# Substitutions in an antibody Fv against GX123_10760

The target was the bacterial putative regulatory protein GX123_10760, possibly just one domain of it.

Target sequence: MRMINIGFGNMVSEGRIIAVINPDSAPIRRMVQDARESKTLVDATAGRRMRAVIITDSGSIILSALQPETVAARVREGDKT

Starting Fv, numbered sequentially along each chain: VH: QVQLVQSGAEVKKPGSSVKVSCKASGYGLDDSTIHWVRQAPGQGLEWIGYIFLFIETIEYNQKFKDKATITADESTNTAYMELSSLRSEDTAVYYCARLDDDEDYWGQGTLVTVSS VL: DIQMTQSPSTLSASVGDRVTITCSASSSVSELHWYQQKPGKAPKLLIYTTSNLESGVPARFSGSGSGTEFTLTISSLQPDDFATYYCHQRRSQIYTFGQGTKVEVK

Predicted complex (target, then binder):
């Protein structure tokens, strides 16, 4: 199982990522706040600007300071086999 | 234009408290964080903690969690740090900052002097 | 806690000198940043993520390293470069600065 670095030494399983989304819209920001209230939010920004919202197949939401394009590129480049 | 403007210098007696303000302009506090860093005279920089209002997260350096209390007021776009039980070794310049990977924004610093 | 140790603590140099400052971490770090600070001023970001120059930073500044060892280099010291330099790291929401390196006039 391949792990993707999502900033500051935090890793997520490549196969568990459903979507990587820009946090600019009100619906996405509401989804993040709902995840916080449900205790399914993981803050991996390490105190930096939130740039990406990562949705996992368990329904957990992970916040990253990496650009969504950077996370997506790391997922794509990791497919070696 | 992102700016962080801090409250003015303070002179305090040992055992008292002080509250330093940090007003943000050019952006809202709703999707970013504010860090607090101190620098004692002739010394290096020490990270105190941060607040991330959007998800209501506050994190402290273990060294400061009984010394500092970080809060914010979203309606005035202002972050605060209160220092309690002041001692002479708390004499320092206290900075607020927004730390992005490719661009930082720092307040001008607030000198807190603790002397009898 | 990751401790950051800079070397040297103080460095005397002349304009035109090549200046090298090292930063050693007590355990491996993935990213390291460099700040410049002049008296009475807030720190200024010079280099982010080990080797990337911040906008407006002269090309004479460079950064390198990985793991536990990192270097800031000024290829030809200019009068504006006399200052204190700090390395800085973050890992798992823990932020640490080196103790600083003062670069002063010889």
């Amino acid at each position: 199982m391949r792990m993707i670095n999502i900033g500051f030494g935090n890793m997520v399983s490549e196969g568990r990522i459903i979507a990587v989304i820009n946090p600019d819209s009100a619906p996405i920001r509401r989804m993040v706040q709902d995840a916080r209230e449900s205790k399914t939010l993981v803050d991996a920004t390490a105190g930096r600007r939130m740039r990406a919202v990562i949705i996992t197949d368990s329904g957990s939401i992970i916040l990253s300071a990496l650009q969504p394009e950077t996370v997506a590129a790391r997922v794509r480049e990791g497919d070696k086999t | 234009q992102v700016q962080l403007v801090q409250s003015g210098a303070e002179v305090k007696k040992p055992g008292s408290s002080v509250k330093v303000s940090c007003k943000a302009s050019g952006y809202g506090l709703d999707d970013s964080t504010i860090h607090w860093v101190r620098q004692a005279p002739g010394q290096g920089l020490e990270w105190i903690g941060y607040i991330f209002l959007f998800i209501e997260t506050i994190e402290y350096n273990q060294k400061f969690k009984d010394k500092a209390t970080i809060t914010a007021d979203e309606s005035t776009n202002t972050a605060y740090m209160e220092l309690s039980s002041l001692r002479s070794e708390d004499t320092a310049v206290y900075y607020c900052a927004r730390l992005d990977d490719d661009e930082d924004y720092w307040g001008q610093g607030t000198l807190v002097t603790v002397s009898s | 806690d990751i401790q950051m140790t800079q070397s040297p603590s103080t460095l005397s140099a002349s304009v035109g000198d090549r200046v090298t400052i090292t930063c050693s971490a007590s355990s491996s770090v993935s990213e390291l940043h460099w700040y410049q600070q002049k008296p009475g001023k807030a720190p200024k970001l010079l280099i982010y993520t080990t080797s990337n120059l911040e906008s407006g930073v002269p090309a004479r500044f460079s950064g390198s390293g990985s793991g536990t060892e990192f270097t800031l280099t000024i290829s030809s010291l200019q009068p504006d470069d006399f200052a204190t330099y700090y390395c800085h790291q973050r890992r798992s929401q823990i932020y640490t600065f080196g103790q600083g390196t003062k670069v002063e006039v010889k």

All structures and effects on binding were computed, and none was tested experimentally.

## VH Asp100Asn and VL Ser92Asp

The first candidate combined VH Asp100Asn with VL Ser92Asp. Asp100, in CDR-H3, had made a backbone hydrogen bond with target Arg48, while Ser92, in CDR-L3, had grazed target Phe8. Checked in silico, the pair looked like a wash, and the starting design remained the running best.

Asn100 only brushed target Arg48 and Arg49, and Asp92 stayed marginal to Phe8. Both substitutions roughly preserved side-chain size, which may explain the tolerance.

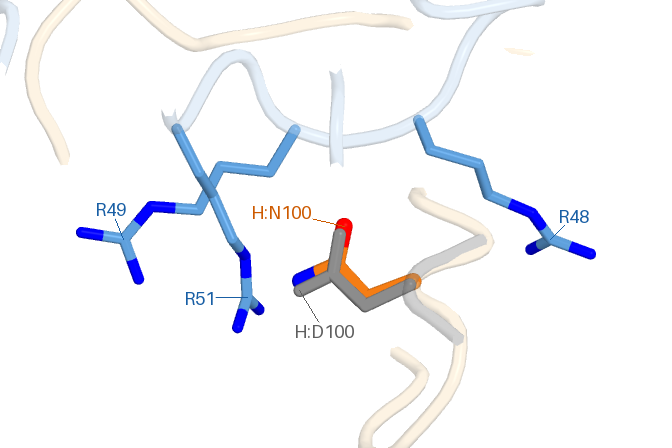
VH Asp100Asn near target Arg48, Arg49 and Arg51, with the old side chain gray, the new one orange and target residues blue. In every panel, a dashed line is a polar contact in that particular model; only those that persist from model to model count as bonds in the text.

## VH Phe54Asp and VL Tyr95Phe

VH Phe54, in CDR-H2, had rested against target Arg29, Val32, Gln33 and Met50. VL Tyr95, in CDR-L3, had contacted target Ala46 and hydrogen-bonded to its backbone. Weaker binding was computed for Phe54Asp with Tyr95Phe.

The candidate could not be placed reliably on the target. A carboxylate on a partly greasy patch could have been costly, as could losing the tyrosine hydroxyl.

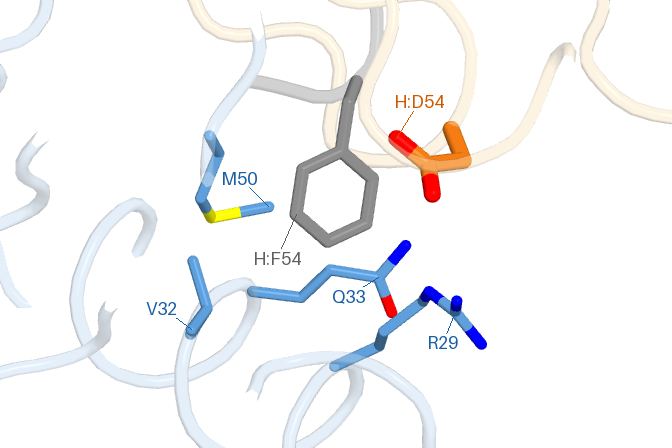
VH Phe54Asp with target Arg29, Val32, Gln33 and Met50.

## VH Ser32Asp

VH Ser32, in CDR-H1, had made no lasting contact with the target. With Ser32Asp, the Fv was expected to bind about as avidly as the running best, which was kept.

Asp32 reached target Arg49, and VH Asp100 gained a salt bridge to target Arg51. The contacts did not explain why these additions brought no clear benefit.

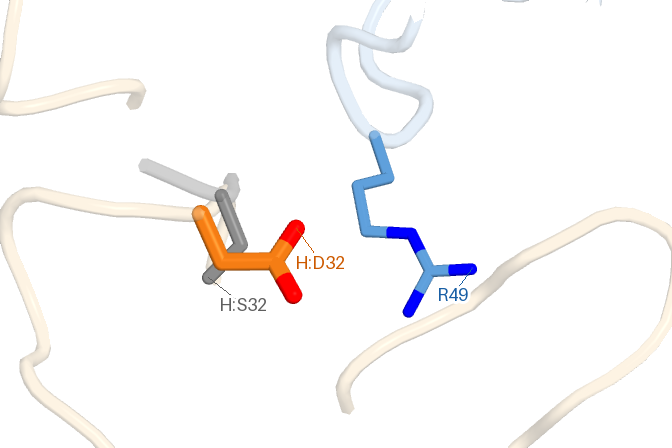
VH Ser32Asp beside target Arg49.

## VH Ile55Gln and VL Arg90Gln

VH Ile55, in CDR-H2, had covered the target's strand residues Leu41, Asp43 and Leu63. VL Arg90, in CDR-L3, had lain against target Phe8 and Arg48, despite sharing the latter's charge. The predicted verdict on the two glutamines was strongly destabilizing for binding.

No dependable binding mode emerged. Any relief of charge repulsion was apparently outweighed, perhaps by lost packing at either position.

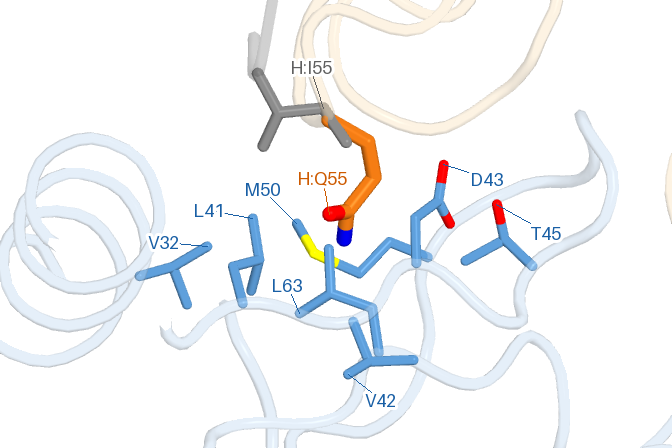
VH Ile55Gln, laid onto the earlier design's pose, with target residues including Leu41, Asp43 and Leu63.

## VH Phe54Tyr and VL Tyr95Arg

This candidate added a hydroxyl to VH Phe54, which had leaned on the target's helix and Met50, and put arginine at VL Tyr95, the partner of target Ala46. In a word, the prediction was worse.

Its placement was uncertain. The hydroxyl may have crowded the patch, or the new positive charge may have been unwelcome near target Arg48.

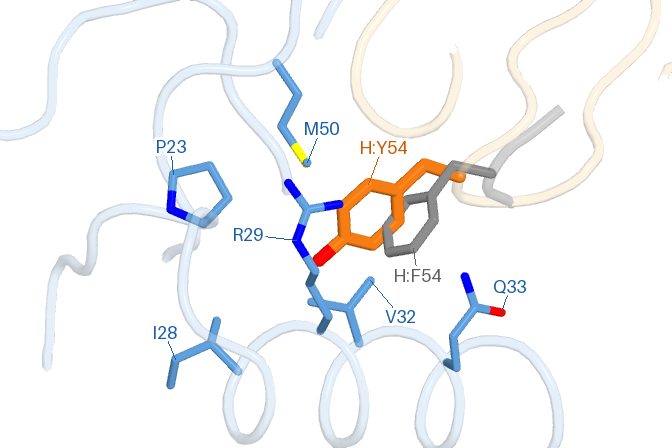
VH Phe54Tyr among target residues including Arg29, Val32, Gln33 and Met50.

## VH Tyr50Thr and VL-facing CDR-H3 substitution VH Leu99Trp

VH Tyr50, in CDR-H2, had contacted target Ala46 and Gly47, and VH Leu99 had shared a backbone hydrogen bond with target Arg48. In silico, Tyr50Thr with Leu99Trp looked like a major downgrade.

The model settled on no trustworthy complex. Shrinking one side chain while enlarging another plausibly spoiled the fit around this target loop, though their effects could not be separated.

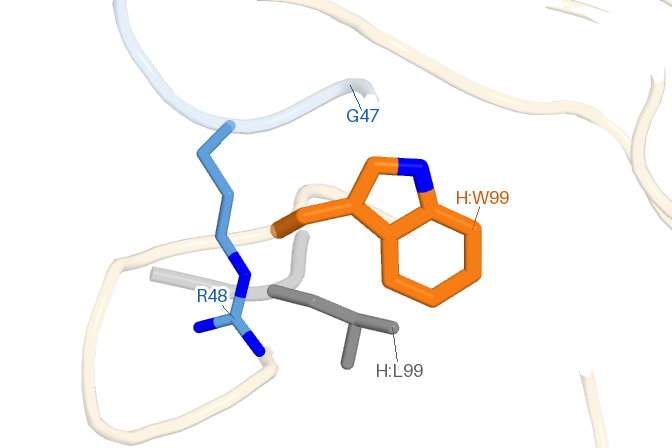
VH Leu99Trp near target Gly47 and Arg48.

## VL Tyr95Gly

Tyr95Gly removed the whole VL side chain that had touched target Ala46 and hydrogen-bonded to its backbone. The calculation gave weaker binding.

Although the pose was unresolved, this lone substitution showed that the position mattered in the model. The ring and hydroxyl probably helped hold the target loop, consistent with the earlier candidates that lacked this tyrosine.

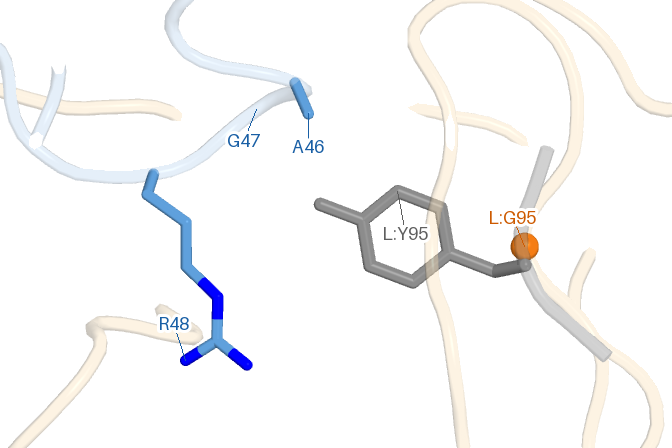
VL Tyr95Gly beside target Ala46, Gly47 and Arg48.

## VH Asp31Thr

VH Asp31, in CDR-H1, had lain against target Arg29 and formed a salt bridge with it. The Asp31Thr candidate was predicted to bind about as avidly as the running best and was not carried forward.

Thr31 instead met target Met50, adding a backbone-to-backbone hydrogen bond, and VH Phe52 reached target Asp43. However, VH Glu56 lost its salt bridge to target Arg36, and VH Ile55 left target Leu63 for Arg36. Gains and losses may have cancelled.

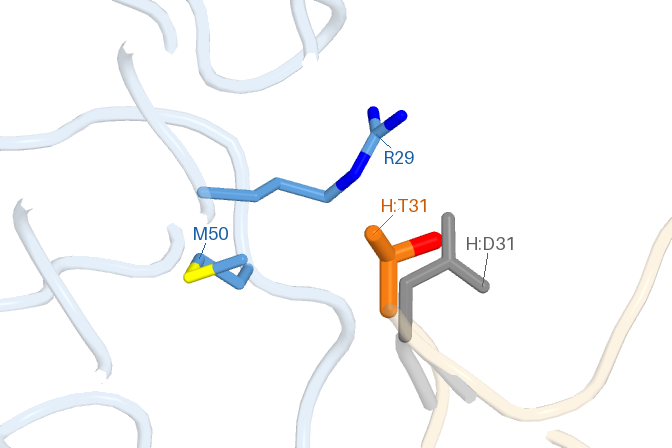
VH Asp31Thr with target Arg29 and Met50.

## VH Phe54Thr and VL Arg90Trp

Threonine replaced the VH Phe54 ring that had spanned target Arg29, Val32, Gln33 and Met50, while tryptophan replaced VL Arg90 beside target Phe8 and Arg48. The computed verdict was destabilizing for binding.

No convincing pose was found. Threonine may have covered too little surface, or tryptophan may have been too bulky.

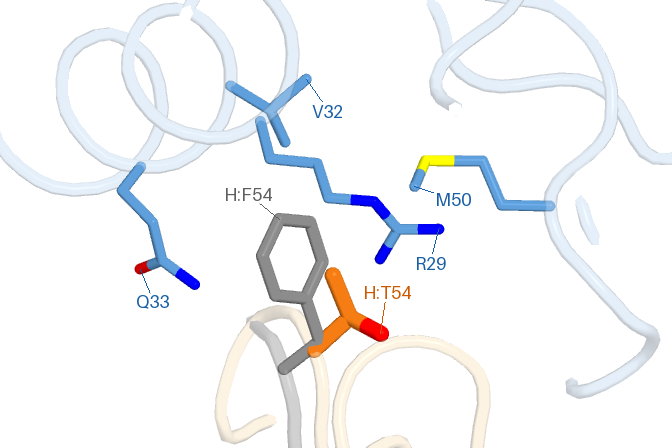
VH Phe54Thr facing target Arg29, Val32, Gln33 and Met50.

## VH Asp101Ser

VH Asp101, in CDR-H3, had formed a salt bridge with target Arg48. The forecast for Asp101Ser was, in a word, neutral, so the running best stood.

Ser101 hardly reached Arg48, but VH Asp100 gained a hydrogen bond to the backbone of target Arg49, and VH Ile55 touched target Arg36. The salt bridge seemed dispensable, perhaps because these contacts compensated.

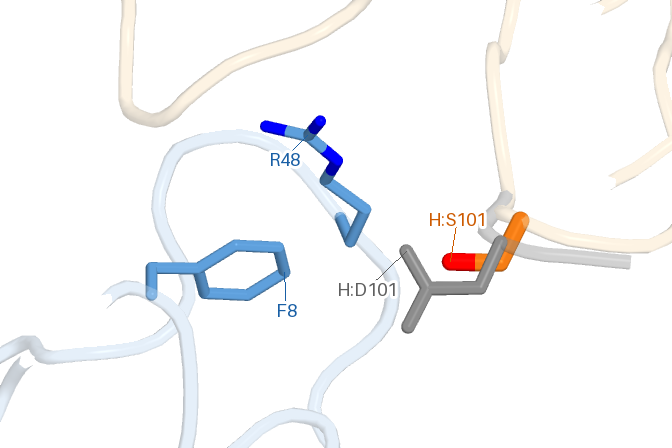
VH Asp101Ser near target Phe8 and Arg48.

## VH Asp31Asn

Asp31Asn kept the shape of VH Asp31 but removed the charge that had paired with target Arg29. Checked in silico, it looked like an upgrade, and it became the running best.

Asn31 contacted target Met50 and made a backbone-to-backbone hydrogen bond with it. VH Phe52 reached target Asp43, and VH Asp100 bonded to the backbone of target Arg49. Threonine had found the same Met50 contacts, so asparagine's advantage may have lain in gaining them without sacrificing others elsewhere.

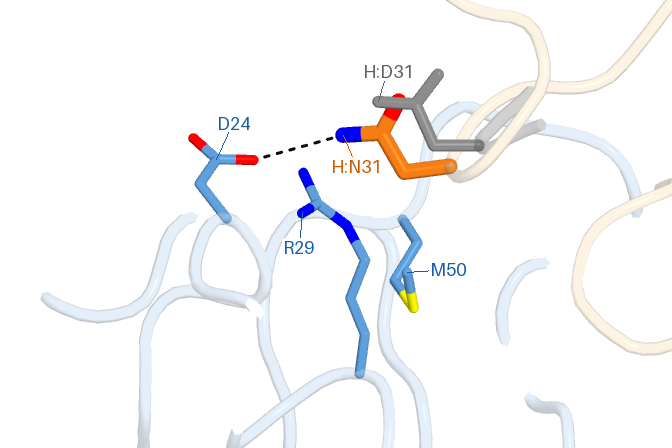
VH Asp31Asn with target Asp24, Arg29 and Met50.

## VH Asp100Gln

In the Asn31 design, VH Asp100 had hydrogen-bonded to the backbone of target Arg49. Binding was computed to weaken with Asp100Gln, which was dropped.

The complex could not be modeled with assurance. Since asparagine had been tolerated in an earlier pairing, glutamine's extra length was a likelier problem than lost charge alone, although the backgrounds differed.

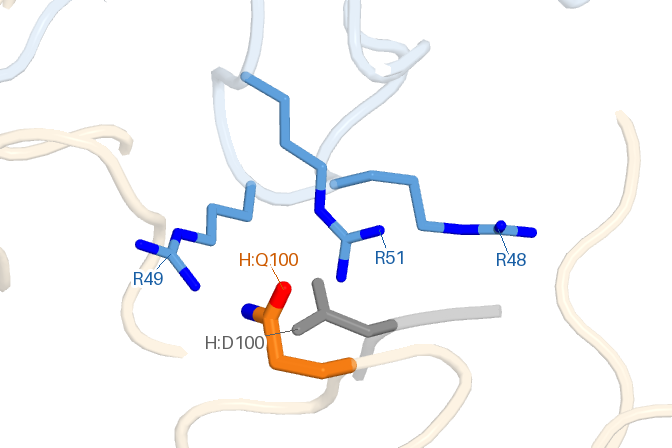
VH Asp100Gln near target Arg48, Arg49 and Arg51.

## VH Thr33Ser and VH Ile55Thr

VH Thr33, in CDR-H1, had touched target Gly47 and hydrogen-bonded to its backbone. VH Ile55 had contacted target Arg36, Leu41, Asp43 and Leu63. With both substitutions, the Fv was expected to bind more avidly than the running best, and it took over that role.

Ser33 still touched Gly47 but lost the hydrogen bond. Thr55 stayed against Leu41 and Asp43 and hydrogen-bonded to the latter. VH Thr57 also bonded to Asp43, and VH Asn31 to target Arg29. Unlike the glutamine tried earlier, threonine retained isoleucine's branching while offering a hydroxyl, which plausibly suited this mixed surface. Neither substitution could be credited alone.

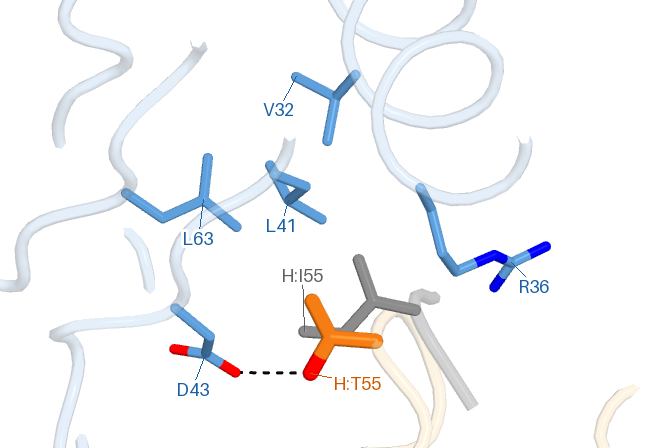
VH Ile55Thr with target Val32, Arg36, Leu41, Asp43 and Leu63.

## VH Gly28Thr and VH Thr57Gln

VH Gly28, in CDR-H1, had no persistent target contact, whereas VH Thr57, in CDR-H2, had hydrogen-bonded to target Asp43. The modeled verdict on this pair was destabilizing for binding, and it was set aside.

Thr28 remained unengaged, and Gln57 touched Asp43 without the hydrogen bond. VH Asp101 and VL Tyr95 lost packing against target Arg48, and VH Asp100 lost a backbone hydrogen bond with target Arg51. Either the longer side chain or the loss of a flexible glycine might have shifted the fit.

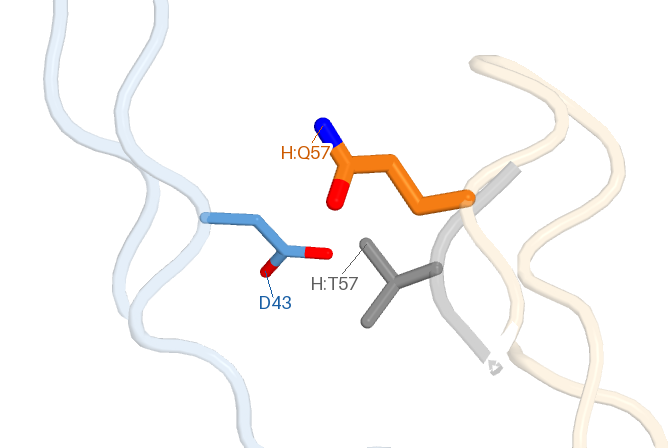
VH Thr57Gln beside target Asp43.

## VH Glu56Gly and VL Glu31Gln

By this stage VH Glu56, in CDR-H2, only skimmed target Arg36, and VL Glu31, in CDR-L1, only skimmed target Phe8. The one-word prediction for Glu56Gly with Glu31Gln was better, making this the running best.

Both new residues remained peripheral, but VH Phe54 and Thr55 gained backbone hydrogen bonds with target Gln33 and Arg36, respectively. Framework residue VH Glu74 formed a salt bridge with Arg36. Glycine may have let CDR-H2 settle closer to the helix, though the VL substitution could also have contributed.

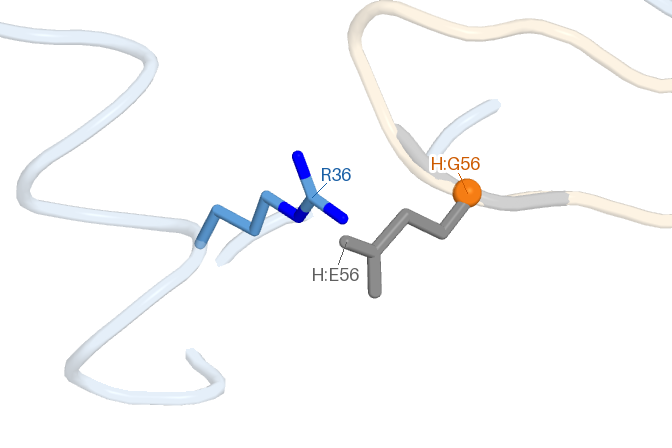
VH Glu56Gly near target Arg36.

## The final design

The best design overall carried VH Asp31Asn, Thr33Ser, Ile55Thr and Glu56Gly, plus VL Glu31Gln. Its predicted binding was far better than the starting design's, with moderate confidence in the interface.

Final sequence: VH: QVQLVQSGAEVKKPGSSVKVSCKASGYGLDNSSIHWVRQAPGQGLEWIGYIFLFTGTIEYNQKFKDKATITADESTNTAYMELSSLRSEDTAVYYCARLDDDEDYWGQGTLVTVSS VL: DIQMTQSPSTLSASVGDRVTITCSASSSVSQLHWYQQKPGKAPKLLIYTTSNLESGVPARFSGSGSGTEFTLTISSLQPDDFATYYCHQRRSQIYTFGQGTKVEVK

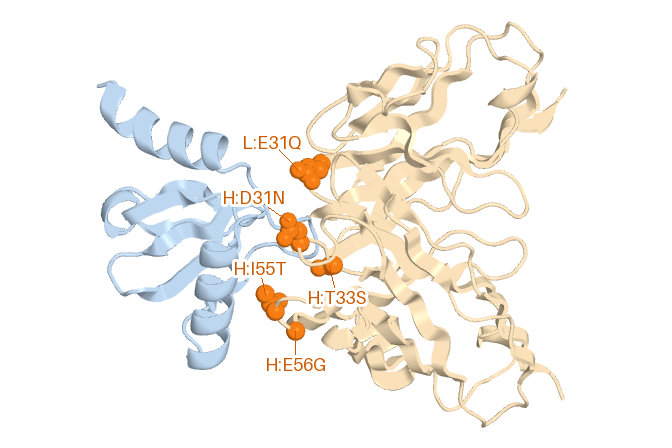
The final complex, with the target pale blue, the binder pale orange and side chains that differ from the start as orange spheres.

## What the predictions favored

Around the target's Ala46–Arg49 loop, the predictions favored keeping VL Tyr95, VL Arg90, VH His35 and VH Tyr50, with a short polar residue at VH 100. Against the helix and Met50, they favored VH Phe54 and a neutral VH Asn31. Target Asp43 was best served by short hydroxyl side chains at VH 55 and 57. Support for VL Arg90 and VH 50, 54, 55 and 57 came only from paired substitutions, and VH His35 was never varied.

Acidic VH residues 30, 74, 101 and 102 paired with target arginines, yet extra negative charge was no sure gain, and glycine at VH 56 accompanied an improvement. The predictions argued against stripping the aromatic contacts or putting glutamine at VH 55, 57 or 100. They favored compact side chains and backbone hydrogen bonds over simply adding salt bridges.